Refining an antibody against a DUF952 protein

The starting design is an antibody Fv whose heavy and light loops sit across short helices, strands and loops of a DUF952 domain-containing protein from Alphaproteobacteria. All structures here are computer models, and the binding outcomes are predictions drawn from them.

Target: MERAFVYKLLTEEEWQAAESVGHAASALDQADGYIHLSTRAQLAETARRHFSGRGRIRLLEFDSAVLAPLRWEPSRGGDIFPHLYGPLEIGKAQAGWWLEPDKDGAPGLPEDLQ

Starting design: VH: EVQLLESGGGLVQPGGSLRLSCAASGFSDEILFMAWVRQAPGKGLEWVSRIIIAMGESHYADSVKGRFTISRDNSKNTLYLQMNSLRAEDTAVYYCAGKVKHHSPDDGPGSSHDYVHWGQGTLVTVSS VL: DIQMTQSPSSLSASVGDRVTITCRASQSIEDLLAWYQQKPGKAPKLLIYKADVLATGVPSRFSGSGSGTEFSLTISGLQPDDFATYYCQQDYGYTSTFGQGTKVEIK

In silico complex, binder last:
């Protein structure tokens, strides 16, 4: 259950680029050479830390079983994150939201996340 | 030990073509991307092109777009740079670089590090 | 393309000195900046990536800082092995660019 779904956060600019080509990559993904994803448990901290002050944010939900090759690897802080070593096709997303900034500027997570 | 070895440099006339190769060996970890970087005599480093392995995407500096093509062999061990319509300003040492992700069990659970490996370069001289 | 401007273009220093090299981007590159060292006739060597992460095997006298558009590389306690040319590189988005380099010479 904890790893059944994985999530991608994108700035509005990154989302617009993804719509034009059918697959998504953030600037960090391009620099690292693989797609950074989050679990549900990791999502609030990732949104707060890396997406505060950037306006509305696109959130995509994926069934981890349809993404391959998906690897669970340490990040710089030692926590284990899902990394996709392939293109993240946005058509494989099973749900999507626009996240609006809360009063602290952090993207607010929707109530209907699994 | 990871090794990158460039070849295919030489003297060519303006308007001519060359194909550079970069043979990669000794990788025990995945190559994340590979790139070409050049350095004209007495000048600084100039990024030329990159291929991101996982995403299958290639990107080019404006100075070479439309003239140069980066590609790799299906065997995954060799990177190429096809250079067409060469100009005098393309004269440089061309380096191949590869970024890998390294995991070491001795560094404790969850550790990983990025490495960038470089070849020693191959000289391309574009002169009449 | 994003322009990277390094400062100074050269400097002279003595063993033991603390030196700082700066790099300015023409637009925000977040923390997606690397520092390289290059000695004559040799390929570049990665020192710092993601602005402040020390690459494996690089001495701790090297440190990086910055985000957005302003970045610096500091060498604390300069050693004879550190006399070289230093380059910043942005890796934001589809393309990459290097700064023009900073040559660190023996006084």
């Amino acid at each position: 259950m904890e790893r059944a779904f994985v999530y991608k956060l994108l700035t509005e600019e990154e989302w617009q680029a993804a719509e034009s080509v059918g697959h998504a990559a953030s600037a960090l993904d391009q620099a690292d050479g693989y797609i950074h994803l989050s679990t549900r448990a990791q999502l609030a901290e990732t949104a707060r830390r890396h997406f505060s002050g950037r306006g509305r944010i696109r959130l995509l939900e994926f069934d981890s079983a349809v993404l391959a090759p998906l690897r669970w690897e340490p990040s710089r802080g030692g926590d284990i994150f899902p990394h996709l070593y392939g293109p993240l096709e946005i058509g494989k997303a099973q749900a999507g939201w626009w996240l609006e900034p809360d009063k602290d500027g952090a993207p607010g997570l929707p109530e209907d996340l699994q | 030990e990871v090794q990158l070895l460039e070849s295919g440099g030489g003297l060519v006339q303006p308007g001519g073509s060359l194909r550079l190769s970069c043979a990669a060996s000794g990788f025990s970890d995945e190559i994340l991307f590979m790139a070409w970087v050049r350095q004209a005599p007495g000048k600084g480093l100039e990024w030329v092109s990159r291929i991101i392995i996982a995403m299958g995407e290639s990107h080019y500096a404006d100075s070479v777009k439309g003239r140069f093509t980066i590609s790799r062999d299906n065997s995954k061990n060799t990177l190429y740079l096809q250079m067409n319509s060469l100009r005098a300003e393309d004269t440089a040492v061309y380096y191949c670089a590869g970024k890998v992700k390294h995991h070491s069990p001795d560094d404790g659970p969850g550790s990983s590090h990025d490495y960038v490996h470089w070849g020693q370069g191959t000289l391309v001289t574009v002169s009449s | 393309d994003i322009q990277m401007t390094q400062s100074p273009s050269s400097l002279s220093a003595s063993v033991g000195d603390r030196v700082t090299i700066t790099c300015r981007a023409s637009q925000s590159i977040e923390d997606l900046l690397a520092w390289y060292q290059q000695k004559p006739g040799k390929a570049p060597k990665l020192l710092i990536y993601k602005a402040d992460v020390l690459a494996t095997g690089v001495p701790s006298r090297f440190s990086g800082s910055g985000s957005g558009t302003e970045f610096s590389l500091t060498i604390s306690g300069l050693q004879p092995d550190d006399f070289a040319t230093y380059y910043c590189q942005q890796d934001y988005g589809y393309t990459s660019t290097f700064g023009q380099g900073t040559k660190v010479e023996i006084k």

Numbering runs sequentially along each chain. Binder residues are marked heavy or light, and unmarked residues are the target's. The light loops rest against A27, L28, Q30 and A31, while the heavy loops cover Y34 and Y85. Salt bridges reach D32, R54, R71 and E73.

The first variant is light D91L, in CDR-L3, where the aspartate lies against A31. The complex is predicted to bind more tightly than the starting design. The leucine only grazes A27 and A31, so the likely benefit is removing a charge from a nonpolar patch. This becomes the running best.

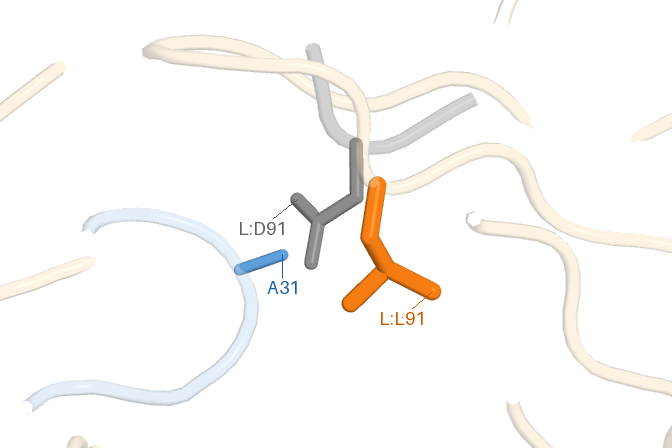
Light D91L beside A31, with the old side chain gray, the new one orange and target residues blue. In every panel, a dashed line is a polar contact in that particular model; the text goes by what most predictions agree on, which may be fewer bonds.

Heavy L32Y and heavy A54D alter a CDR-H1 leucine touching Y34 and Y85 and a CDR-H2 alanine touching Y85. Predicted binding suffers badly. The tyrosine hydrogen-bonds to the G33 backbone and the aspartate pairs with R71, but the pose shifts and heavy I52 and M55 lose contacts. The new bonds apparently cannot repay that disturbance.

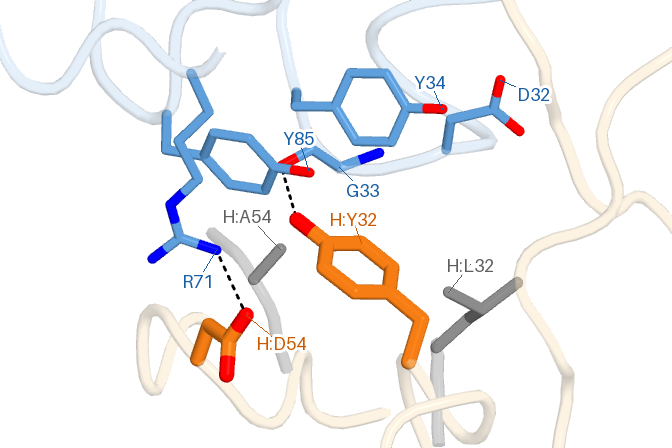
Heavy L32Y and A54D near G33, Y34, R71 and Y85, with the old binder laid onto the new pose.

Heavy L32R replaces the same leucine, while light D52L removes a CDR-L2 salt bridge to R76. This binder is expected to stick far worse than the running best. The arginine still meets Y34 and Y85, but light L52 has no lasting contact. Either the lost bridge or a charge pressed against the rings could be responsible.

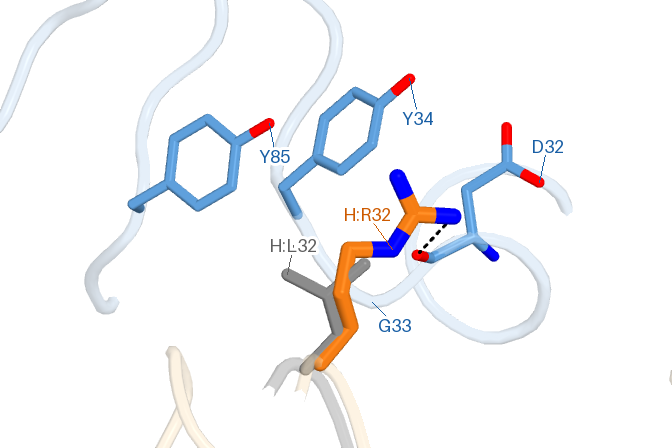
Heavy L32R with D32, G33, Y34 and Y85.

Heavy M55L changes a CDR-H2 methionine lying across D29, Y34 and I35, and light E30D shortens a CDR-L1 glutamate that now only brushes R54. Modeled binding is stronger than that of the running best. The leucine settles on I35 and the aspartate forms a salt bridge with R54, though hydrogen bonds to Q30 and H23 disappear. Either mutation could supply the gain, and both are carried forward.

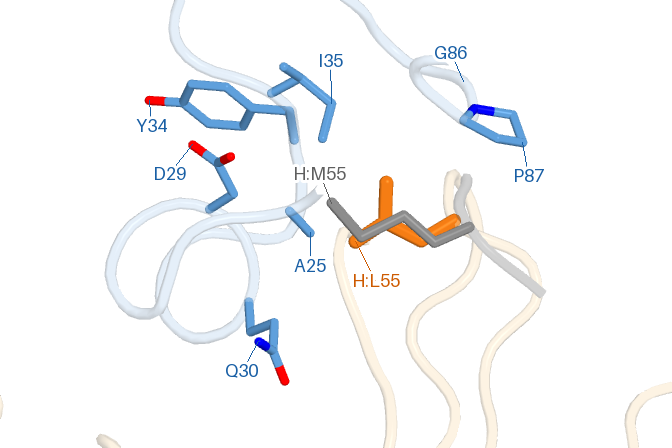
Heavy M55L near D29, Y34 and I35.

Next come heavy F33Q and heavy K101L. The phenylalanine skims Q30 and A31, while the CDR-H3 lysine hydrogen-bonds to Y34 and Y85 and pairs with E73. The binder is predicted to hold on about as tightly as the running best, which stays. The leucine makes little contact, but the glutamine bonds to the Q30 and A31 backbone and heavy S112 to D32, perhaps compensating.

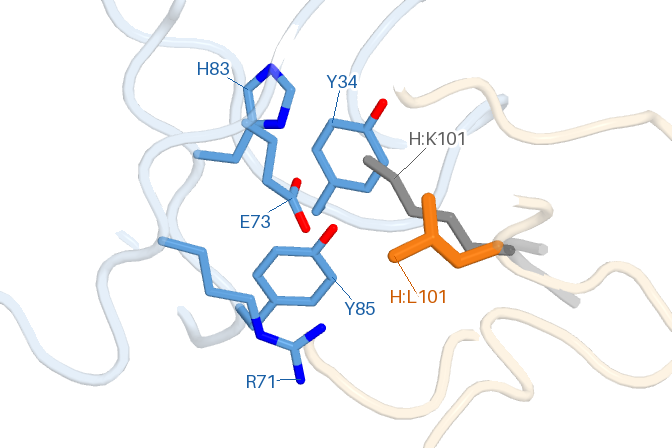
Heavy K101L with Y34, R71, E73, H83 and Y85.

Heavy A54L enlarges the alanine against Y85, and light L91A shrinks the leucine near A27 and A31. Affinity is estimated to be far lower than that of the running best. The model finds no reliable placement for this binder, so contacts cannot explain the loss.

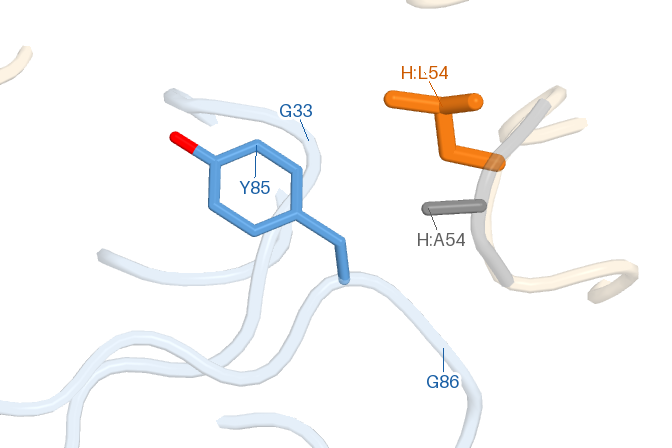
Heavy A54L with G33, Y85 and G86.

Heavy G110D replaces a CDR-H3 glycine skirting P74, S75 and G78, and light D30E lengthens the partner of R54. The complex is predicted to bind about as tightly as the running best, and neither mutation is kept. Heavy D110 only grazes R76 and G77, while light E30 keeps the bridge, suggesting that either acid serves there.

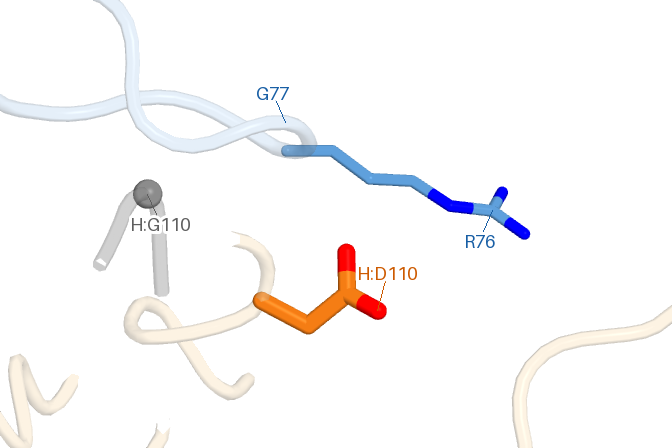
Heavy G110D near R76 and G77, with the old binder laid onto the new pose.

Light D30P replaces that same acid, and light Y94F takes the hydroxyl from a CDR-L3 ring resting on Q30. Computed binding suffers. The phenylalanine still meets Q30, but the proline makes no stable contact and light L32 loses A27. Disruption of CDR-L1 and its salt bridge is the likelier cause.

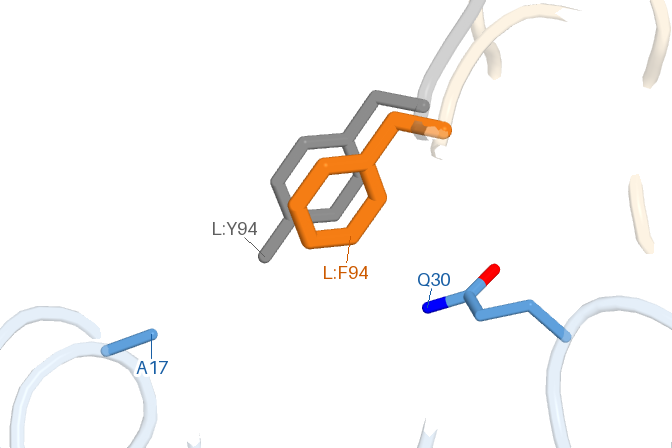
Light Y94F with A17 and Q30.

Heavy K101N replaces the lysine serving Y34, E73 and Y85, and heavy D114E lengthens an acid close to the like-charged D32. This binder is expected to stick about as well as the running best, which stands. The asparagine only brushes Y34, and the glutamate remains near D32. Heavy K101 again looks dispensable, despite its many bonds.

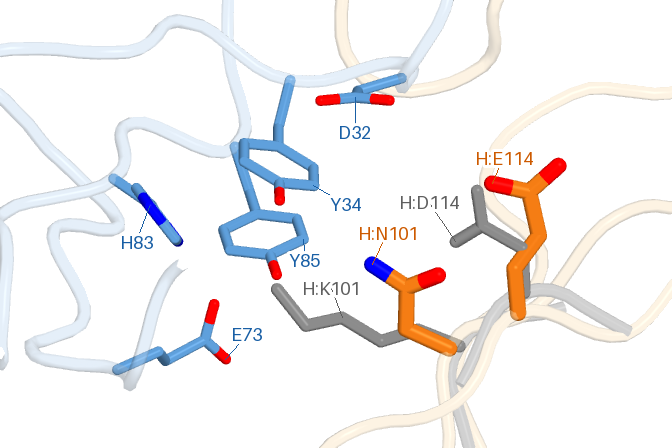
Heavy K101N and D114E with D32, Y34, E73, H83 and Y85.

Heavy A54L, beside Y85, now comes with heavy K99F, replacing a CDR-H3 lysine that bonds to the A31 backbone and pairs with D32. Modeled binding is weaker than that of the running best. The leucine still touches Y85, but the phenylalanine finds no steady partner. Crowding and the lost salt bridge are both plausible causes.

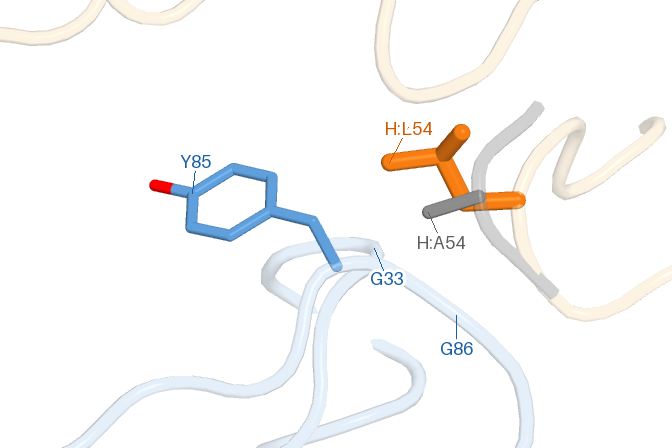
Heavy A54L near G33, Y85 and G86.

Heavy A54V alone adds two methyl groups to the alanine facing Y85. The binder is predicted to hold on more loosely than the running best. The valine touches Y34 as well as Y85, yet more contact does not help. This spot probably has room only for a small side chain.

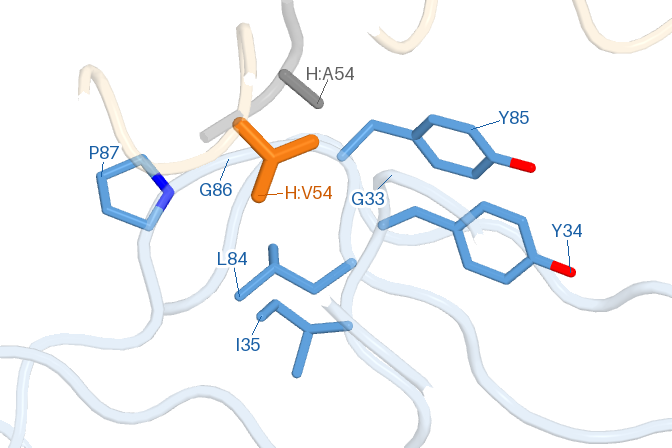
Heavy A54V amid G33, Y34, I35, Y85 and G86.

Heavy F33Y adds a hydroxyl to the ring skimming Q30 and A31, and heavy H103F replaces a CDR-H3 histidine that now lacks steady contact. Affinity is estimated to be higher than that of the running best. The tyrosine remains peripheral, while the phenylalanine nestles against Y34, E73, P74 and H83. Heavy S111 engages P74 and S75, and heavy K101 switches from E73 to D32. Filling this ring-lined patch is the likely benefit, though neither mutation is tested alone. Both are carried forward.

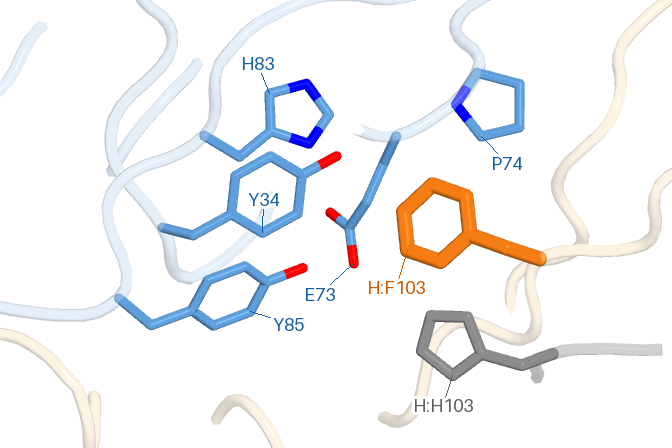
Heavy H103F with Y34, E73, P74, H83 and Y85.

Heavy A54V, at the Y85 contact, is paired with heavy G108P, at a CDR-H3 glycine with no lasting target contact. The complex is predicted to bind less tightly than the running best. The valine meets Y85 and G86, the proline stays free, and heavy F103 loses E73 and P74. Crowding by the valine again fits.

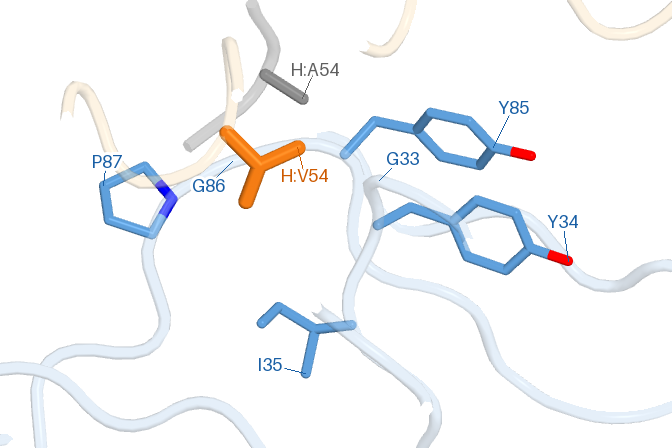
Heavy A54V near Y34, Y85 and G86.

Heavy A54V also appears with light S96R, replacing a CDR-L3 serine that stays clear of the target. Predicted binding suffers. The arginine bonds to the Q30 backbone and the valine touches Y85, but heavy F103 loses H83 and heavy S111 lets go. The new bond apparently does not offset these disturbances.

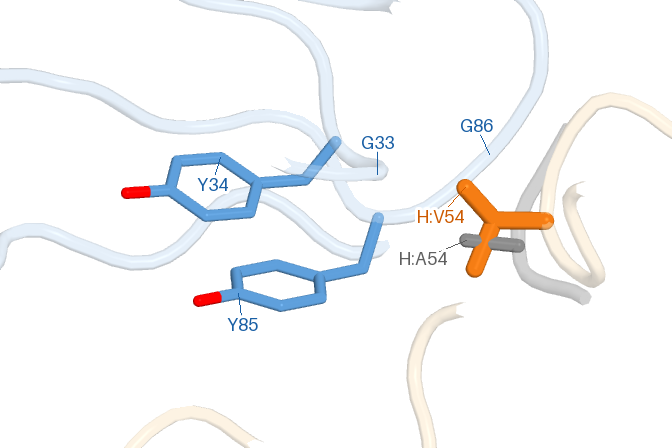
Heavy A54V with G33, Y34, Y85 and G86.

Light L32T replaces a CDR-L1 leucine covering A27, L28 and A31, and light L91F enlarges the one grazing A27 and A31. This binder is expected to stick far worse than the running best. Both new residues touch only A31, and heavy K99 and K101 lose their bridges to D32. Poorer nonpolar fit on this helix may unsettle the neighboring contacts.

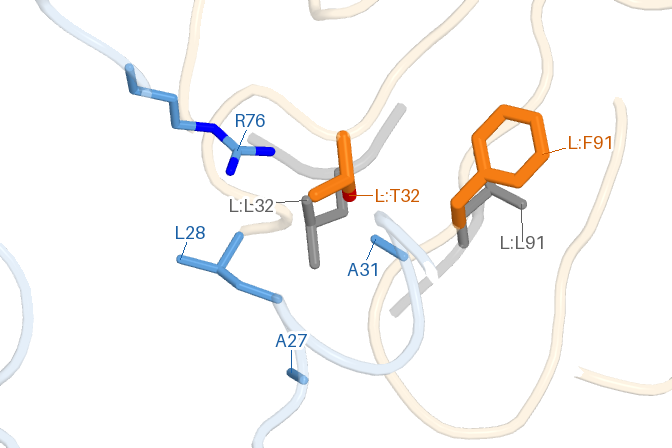
Light L32T and L91F with A27, L28, A31 and R76.

Heavy D107S and heavy G108P alter CDR-H3 residues without steady target contacts. Modeled binding is on par with that of the running best, so neither is kept. Both new residues stay off the target, which probably explains the tolerance, although heavy E30 loses its bridge to R71.

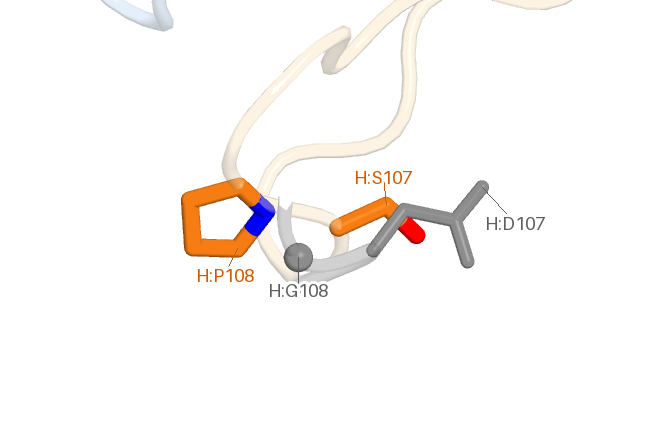
Heavy D107S and G108P, with no target residue close enough to draw.

The best design overall carries heavy F33Y, M55L and H103F with light E30D and D91L. It is predicted to bind far better than the start, with a confidently modeled interface.

Final design: VH: EVQLLESGGGLVQPGGSLRLSCAASGFSDEILYMAWVRQAPGKGLEWVSRIIIALGESHYADSVKGRFTISRDNSKNTLYLQMNSLRAEDTAVYYCAGKVKHFSPDDGPGSSHDYVHWGQGTLVTVSS VL: DIQMTQSPSSLSASVGDRVTITCRASQSIDDLLAWYQQKPGKAPKLLIYKADVLATGVPSRFSGSGSGTEFSLTISGLQPDDFATYYCQQLYGYTSTFGQGTKVEIK

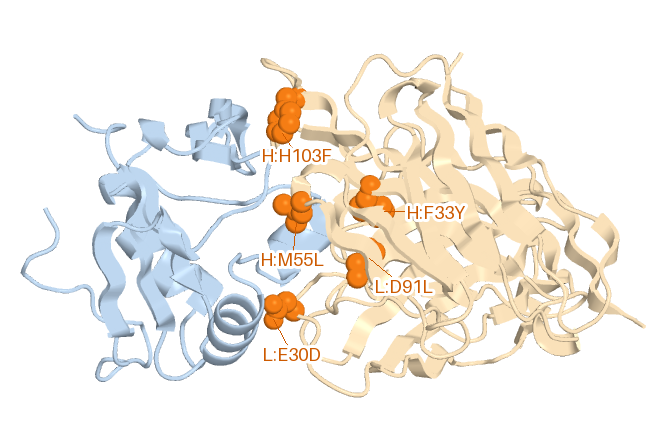
The final complex, with the target pale blue, the binder pale orange and the changed side chains as orange spheres.

Against this target, the predictions favor well-fitted nonpolar side chains: leucines at light 32 and 91 over the A27 to A31 helix, heavy L32 on Y34 and Y85, heavy L55 on I35, and heavy F103 among Y34, P74 and H83. They favor keeping complementary charges, with heavy K99 at D32, light D52 at R76 and either acid at light 30 for R54. Most of these preferences are inferred from paired mutations, and heavy 101, 107, 108 and 110 appear more tolerant. The clearest things to avoid are enlarging heavy A54 beside Y85, returning an acid to light 91, and adding polar bonds at the expense of existing fit.